Biochemist: The target is the putative acyl carrier protein IacP from Tautonia.

Target sequence: MSDQDLLSSVSGAIRSCSEVARDLAIDPHSRLVEDLSLDSLDLVAVMMHLQDEHAIELDLDAVPGFEVVSDLMTELARQVRPRAA

Starting nanobody, numbered sequentially: QVQLVESGGGLVQAGGSLRLSCAASGSIGSDNVMGWYRQAPGKQRELVAAISTGGTTLYADSVKGRFTISRDNAKNTVYLQMNSLKPGDTAVYYCNLLDLVGPKFEAYWGQGTQVTVSS

Co-folded model of the target and the binder:
């Protein structure tokens, strides 16, 4: 997926899971908490949404240190790539 | 640092019930989500249920109507009431806490408790 495809997918998930973020501008530098007002349950819901959309499993062990939208984009990109056998 | 202590797992016949508990201790923020994940042999870990400090819940479709998550915020303890258990519910159940520390999320896991449902 391109960076624009990743951004569209992640921003769509955020808007689907948060009424506050629905009408906000979202870009890769947007801060999940400070700018988008996401709480911990919102993050879980966003990740579930992305897992369903892409038929993948996102790794909660990657969540430590998430701060900005691009952190979610990086995890999504990692999971949609072909796995080494 | 956060420590999670799970209890309540065991062996039960299909149709039976179990209640899991998980107590969190340590430096826990006021905005967190606690939940239960499970992993069966040969499968990836999946979300079962999660609950925020405000009481909002999420459930996997496979457990809706059978499992109920609840929490006691004063004790930082989450509970999973599992009813109408099926052999397909057999797994190790892990407690998780997802917390905000400053501008970043943190995640903590329990050791896991085995739930075995015999037919």
């Amino acid at each position: 997926m391109s960076d624009q495809d990743l951004l569209s997918s992640v921003s769509g998930a955020i808007r689907s899971c948060s009424e506050v973020a629905r009408d906000l501008a979202i870009d890769p530098h947007s801060r999940l908490v400070e700018d988008l007002s996401l709480d911990s349950l919102d993050l879980v819901a966003v990740m579930m949404h992305l897992q369903d959309e892409h038929a993948i499993e996102l790794d909660l062990d990657a969540v430590p240190g998430f701060e900005v939208v691009s952190d979610l984009m990086t995890e999504l990109a990692r999971q949609v790539r072909p796995r080494a056998a | 640092q956060v420590q999670l202590v799970e209890s309540g797992g065991g062996l039960v016949q299909a149709g039976g019930s179990l209640r899991l508990s998980c107590a969190a201790s340590g430096s826990i923020g006021s905005d967190n989500v606690m939940g239960w994940y499970r992993q069966a042999p040969g499968k990836q870990r999946e979300l079962v249920a999660a609950i925020s400090t405000g009481g909002t819940t999420l459930y996997a479709d496979s457990v809706k109507g059978r499992f109920t998550i609840s929490r006691d915020n004063a004790k930082n303890t989450v509970y999973l009431q599992m009813n109408s258990l099926k052999p397909g519910d057999t797994a190790v159940y892990y407690c998780n806490l997802l917390d905000l520390v400053g501008p970043k999320f943190e995640a903590y896991w329990g050791q896991g408790t085995q739930v075995t449902v015999s037919s």

Structural biologist: The structures and binding outcomes here all come from a computer model's assessment of the interface, not from measurement.

Biochemist: What does L58F do in the nanobody's CDR2?

Structural biologist: It scores below the starting design. Leu58 lies against the target's Leu41, Ala45 and Met48, whereas the mutant cannot be placed reliably. A rigid ring may fit this helical surface less well than leucine.

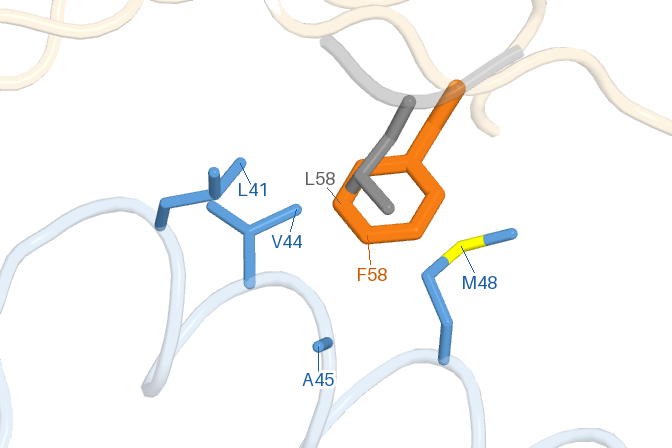
L58F near target Leu41, Val44, Ala45 and Met48, with the old side chain gray, the new one orange and target residues blue. Dashes in these pictures mark polar contacts in a single prediction; the discussion ignores those that don't recur across predictions.

Biochemist: And S52W+F105H?

Structural biologist: The predicted effect is negative. Ser52 in CDR2 touches target Leu41, while Phe105 in CDR3 nestles among target residues including Val33, Leu43 and Val63. The mutant's placement is uncertain, so either added bulk at 52 or polarity at 105 could be responsible.

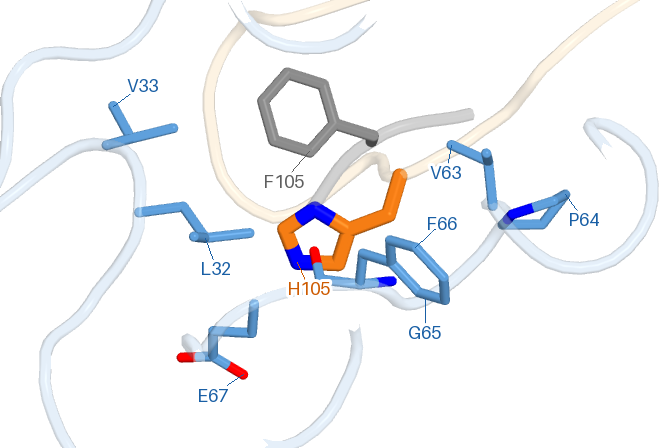
F105H, laid onto the earlier pose, near target Leu32, Val33, Val63 and Phe66.

Biochemist: What about P103G in CDR3?

Structural biologist: Predicted affinity is much higher, and this mutant becomes the incumbent. Pro103 rested against target Glu67, whereas glycine only grazes target Val33. Those contacts hardly explain the gain; perhaps a freer backbone lets the loop settle better.

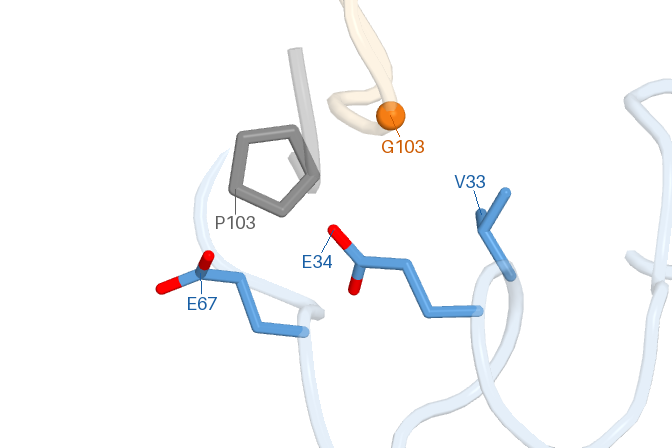
P103G beside target Val33, Glu34 and Glu67.

Biochemist: How does G103A+K104S compare with that?

Structural biologist: It scores far below the incumbent. Gly103 and Lys104 only brush the target's Val33 and Glu67, respectively, yet replacing them leaves no dependable pose. The loop may need glycine's flexibility, lysine's charge near an acidic residue, or both.

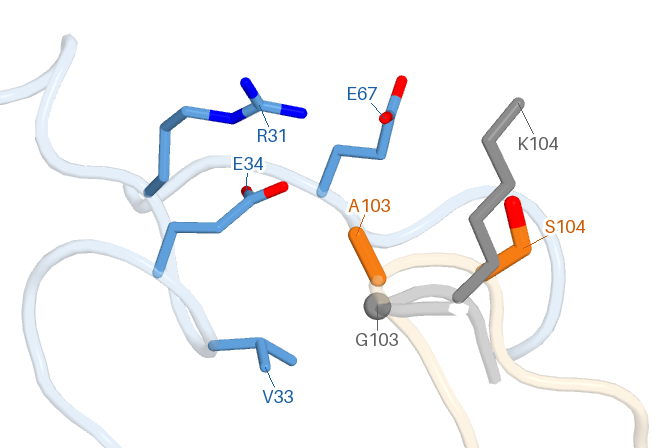
G103A+K104S, laid onto the earlier pose, near target Arg31, Val33, Glu34 and Glu67.

Biochemist: Then G103S+F105Y?

Structural biologist: Predicted affinity is lower, and the nanobody docks differently. Ser103 hydrogen-bonds to target Ser18, Glu19 and Arg22. Tyr105 leaves the phenylalanine's site by target Leu43 and Val63 and bonds to target Asp39 and Asp42. These polar contacts apparently fail to replace the original fit.

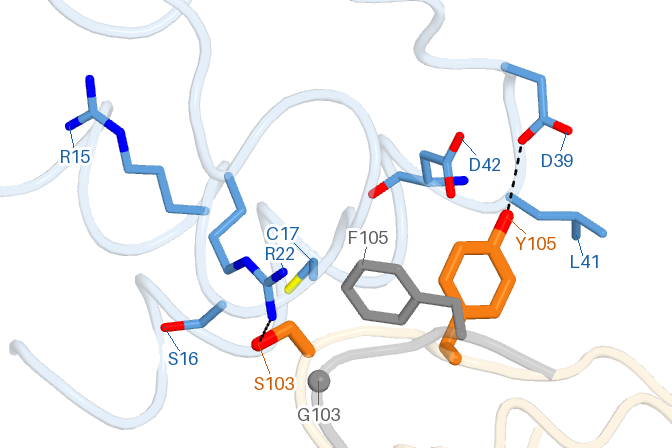
G103S+F105Y, with the old binder laid onto the new pose, near target Arg22, Asp39, Leu41 and Asp42.

Biochemist: What happens with F105W+A107M, both in CDR3?

Structural biologist: The pair is predicted to stabilize the complex and is carried forward. Trp105 keeps the phenylalanine's contacts with target Val33, Asp39, Ser40, Leu43 and Val63, and also reaches Phe66. Ala107 merely skimmed target Pro64, whereas Met107 lies against Leu60 and Val63. Although the nanobody's Leu98 loses touch with Val63, the larger side chains probably fill this hydrophobic patch better. Their shares of the gain cannot be separated.

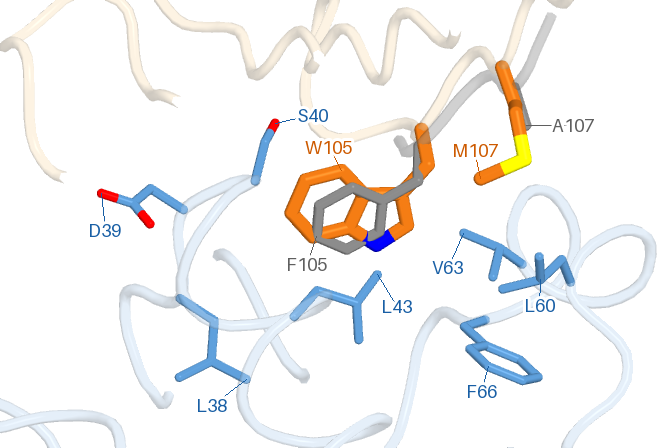
F105W+A107M among target Ser40, Leu43, Leu60, Val63 and Phe66.

Biochemist: What does S52V+M107V do on that background?

Structural biologist: The predicted effect is strongly negative. Val52 still touches target Leu41, but Val107 trades target Leu60 for Pro64 while keeping Val63. The nanobody's Leu98 loses its backbone hydrogen bond to target Ser40, and new bonds from its Asp31 and Trp109 do not compensate. Shorter reach at 107 is one possible cause.

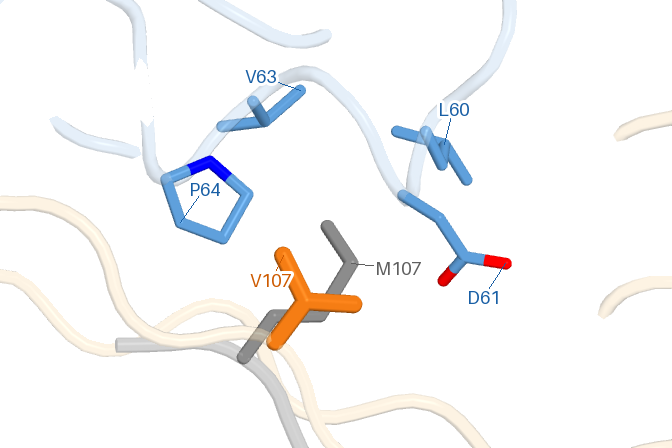
M107V beside target Leu60, Asp61, Val63 and Pro64.

Biochemist: And S52A+L98F?

Structural biologist: This mutant scores below the incumbent. Ala52 has only faint contact with target Leu41. In CDR3, Phe98 adds target Val44 and Val63 to the leucine's partners, Ser40 and Leu43, but lacks the backbone hydrogen bond to Ser40. Either substitution could account for the drop, and broader contact is no guarantee of a better fit.

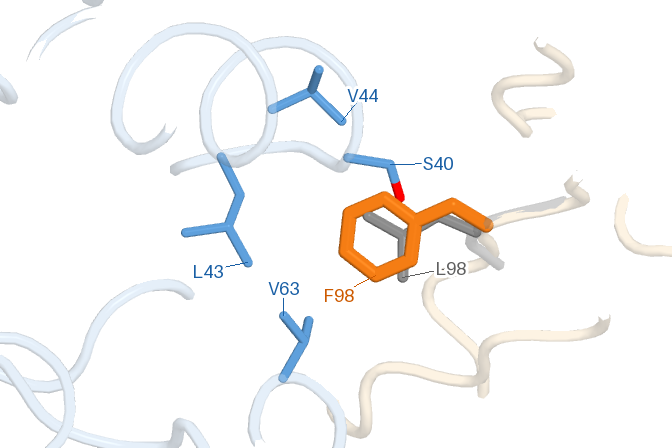
L98F among target Ser40, Leu43, Val44 and Val63.

Biochemist: What about M107F alone?

Structural biologist: It is predicted to destabilize the complex greatly. Phenylalanine meets the same target residues as methionine, Leu60 and Val63, so the contacts offer no explanation. I suspect a flexible chain adapts to this surface in a way a flat ring cannot.

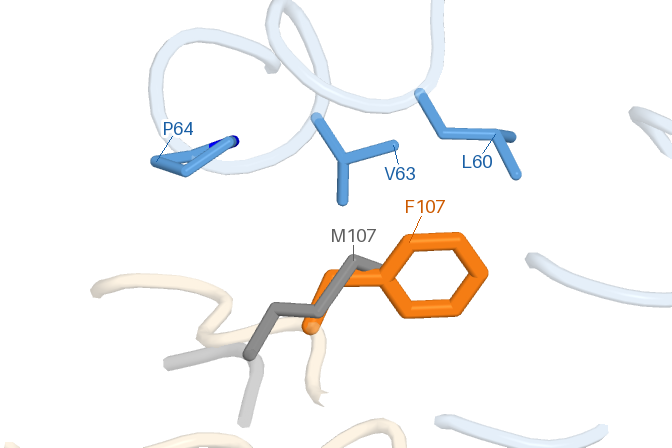
M107F beside target Leu60, Val63 and Pro64.

Biochemist: And M107S?

Structural biologist: Predicted affinity is lower. Serine only skims target Leu60, Asp61 and Pro64, though the nanobody's Leu98 regains Val63. A small polar group probably leaves this patch poorly covered. Together with the phenylalanine result, that suggests both reach and shape matter at 107.

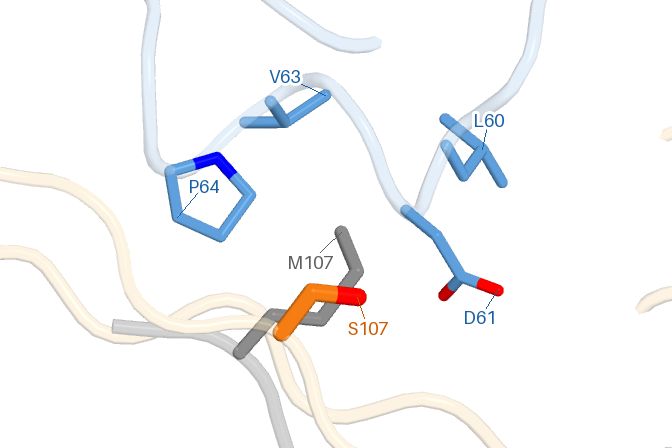
M107S beside target Leu60, Asp61, Val63 and Pro64.

Biochemist: How does L100Q+M107A fare?

Structural biologist: The predicted effect is negative. Gln100 in CDR3 keeps the leucine's contact with target Val33, while Ala107 just grazes target Leu60 and Pro64. The nanobody's Asp31 gains hydrogen bonds to target Ser40, but both substitutions remove hydrophobic surface, which may outweigh them.

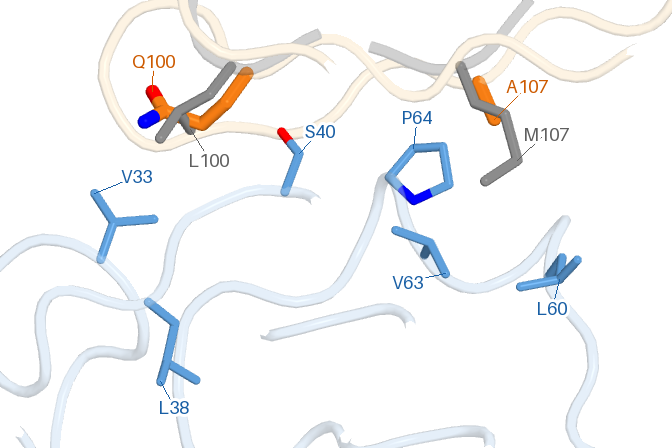
L100Q+M107A near target Val33, Leu38, Leu60 and Pro64.

Biochemist: What of G29S+S52N?

Structural biologist: It scores above the incumbent and takes its place. Position 29 in CDR1 has no lasting target contact before or after, and Asn52 touches target Leu41 just as serine did. Meanwhile, the nanobody's Asp31 gains contact with target Asp39 and hydrogen bonds to Ser40. Either substitution might help position CDR1, but those bonds also appear in the lower-scoring L100Q+M107A, so they are not sufficient by themselves.

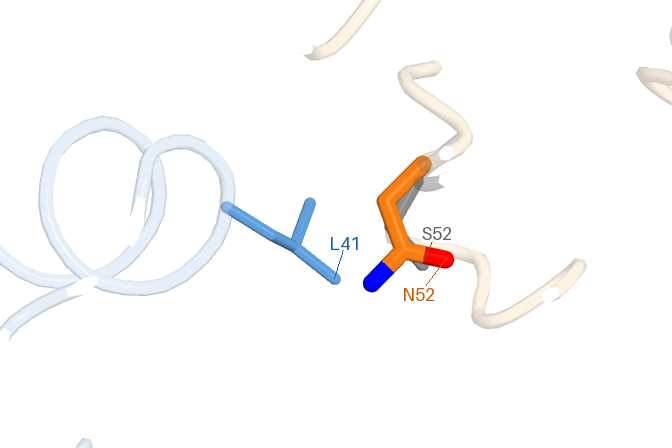
S52N beside target Leu41.

Biochemist: Then D31P+D99N?

Structural biologist: Predicted affinity is far lower. Pro31 gives up the aspartate's contact with target Asp39 and its bonds to Ser40. Asn99 in CDR3 brushes Ser40 as before, and the nanobody's Leu98 loses target Leu43. Proline lacks both a backbone NH and a polar side chain, making it a plausible cause, though removing the charge at 99 could also matter.

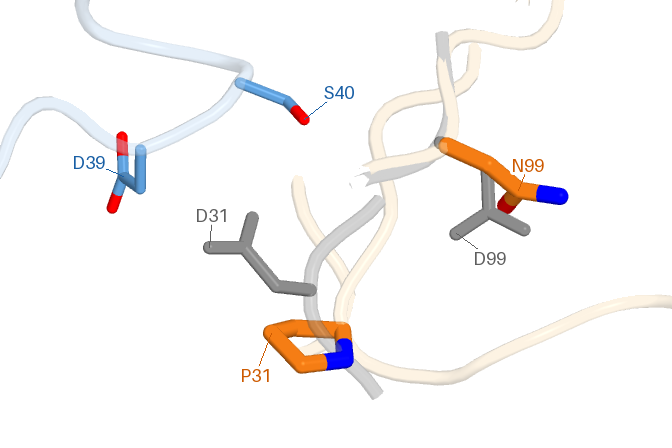
D31P+D99N near target Asp39 and Ser40.

Biochemist: What does V33H do in the nanobody's CDR1?

Structural biologist: It is predicted to destabilize the complex. The valine sits against target Ser40 and Leu41. Histidine keeps both, reaches target Val44 and hydrogen-bonds to Ser40, but the nanobody's Asp31 loses its own bonds to that serine. Histidine seems to displace an existing partner for no net benefit.

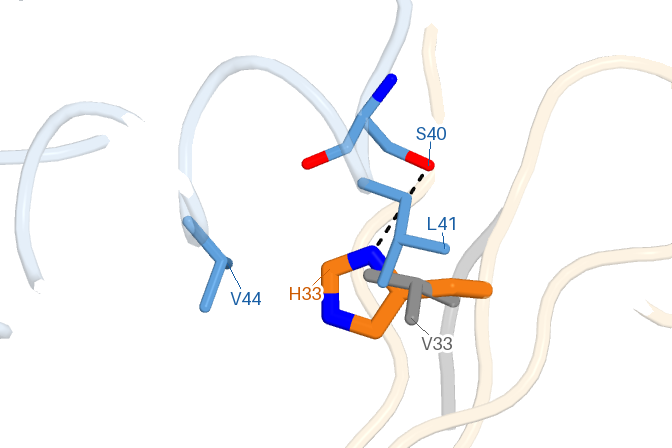
V33H beside target Ser40, Leu41 and Val44.

Biochemist: And L98E?

Structural biologist: That scores far below the incumbent. Glutamate keeps target Ser40 but loses Leu43. The nanobody's Met107 also parts from target Leu60, and its Asp31 from Asp39. A negative charge is probably costly beside hydrophobic side chains on an already acidic target.

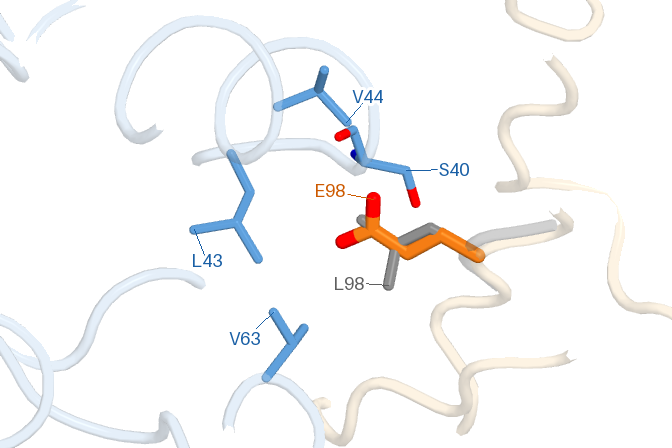
L98E among target Ser40, Leu43, Val44 and Val63.

Biochemist: What about W105H?

Structural biologist: The predicted effect is large and negative. Trp105 spans target Val33, Asp39, Ser40, Leu43, Val63 and Phe66, and hydrogen-bonds to the Phe66 backbone. Histidine retains only Leu43, and the nanobody's Asp31 loses its backbone-mediated bonds with Ser40. The smaller, more polar ring apparently cannot fill the site.

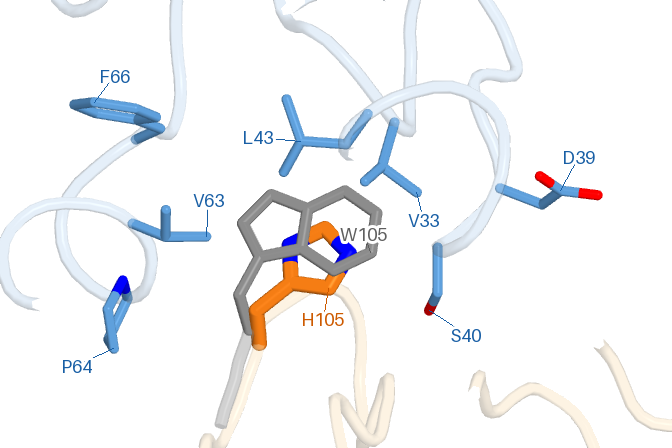
W105H among target Val33, Ser40, Leu43, Val63 and Phe66.

Biochemist: And T56M+L98N?

Structural biologist: Predicted affinity is much lower. Thr56 in CDR2 rests against target Leu41, which methionine hardly reaches despite its length. Asn98 makes a backbone hydrogen bond to target Ser40 but loses the leucine's snug contact with Ser40 and Leu43. That echoes L98E, although the substitution at 56 may contribute.

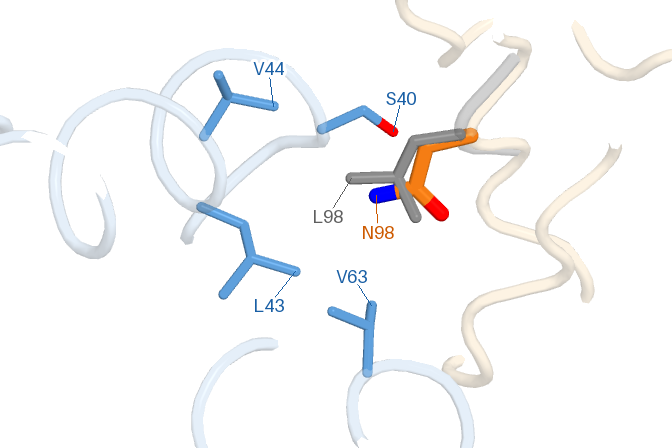
L98N among target Ser40, Leu43, Val44 and Val63.

Biochemist: Which design comes out best overall?

Structural biologist: The one carrying G29S+S52N+P103G+F105W+A107M. It scores far above the starting nanobody, and its interface is predicted with confidence.

Final sequence: QVQLVESGGGLVQAGGSLRLSCAASGSISSDNVMGWYRQAPGKQRELVAAINTGGTTLYADSVKGRFTISRDNAKNTVYLQMNSLKPGDTAVYYCNLLDLVGGKWEMYWGQGTQVTVSS

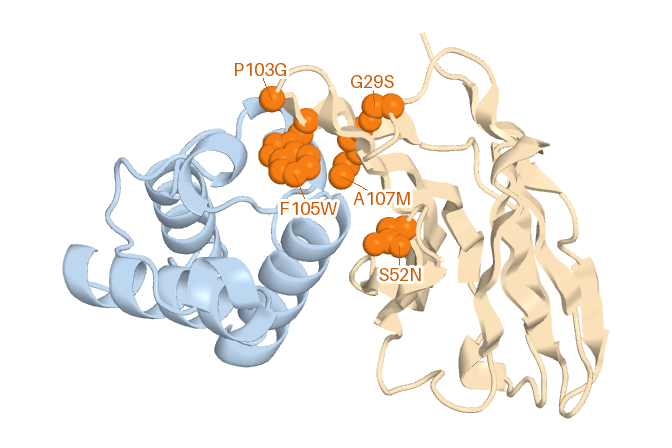
The whole final complex, with the target pale blue, the binder pale orange and side chains that differ from the start as orange spheres.

Biochemist: So what does this target want from a binder?

Structural biologist: The predictions favor well-fitted hydrophobic coverage, largely from CDR3. That means a large aromatic, Trp105, among target Val33, Leu43, Val63 and Phe66; a long, flexible Met107 over target Leu60 and Val63; and an aliphatic Leu98 against target Ser40 and Leu43. Glycine is favored at 103, probably for backbone freedom, and neighboring Lys104 forms a modelled salt bridge with target Glu67.

Around target Leu41, they favor keeping the nanobody's Val33, Asn52, Thr56 and Leu58, with its Asp31 free to hydrogen-bond to target Ser40. Framework Tyr37 and Trp109 also cover target Leu60, though neither is varied here. The evidence for 31, 52, 56 and 104 is less direct, since they change only in pairs.

The predictions argue against phenylalanine at 58 or 107, serine at 107, a negative charge at 98, and histidine at 33 or 105. Extra hydrogen bonds tend not to pay when they displace existing ones or come at the cost of hydrophobic fit.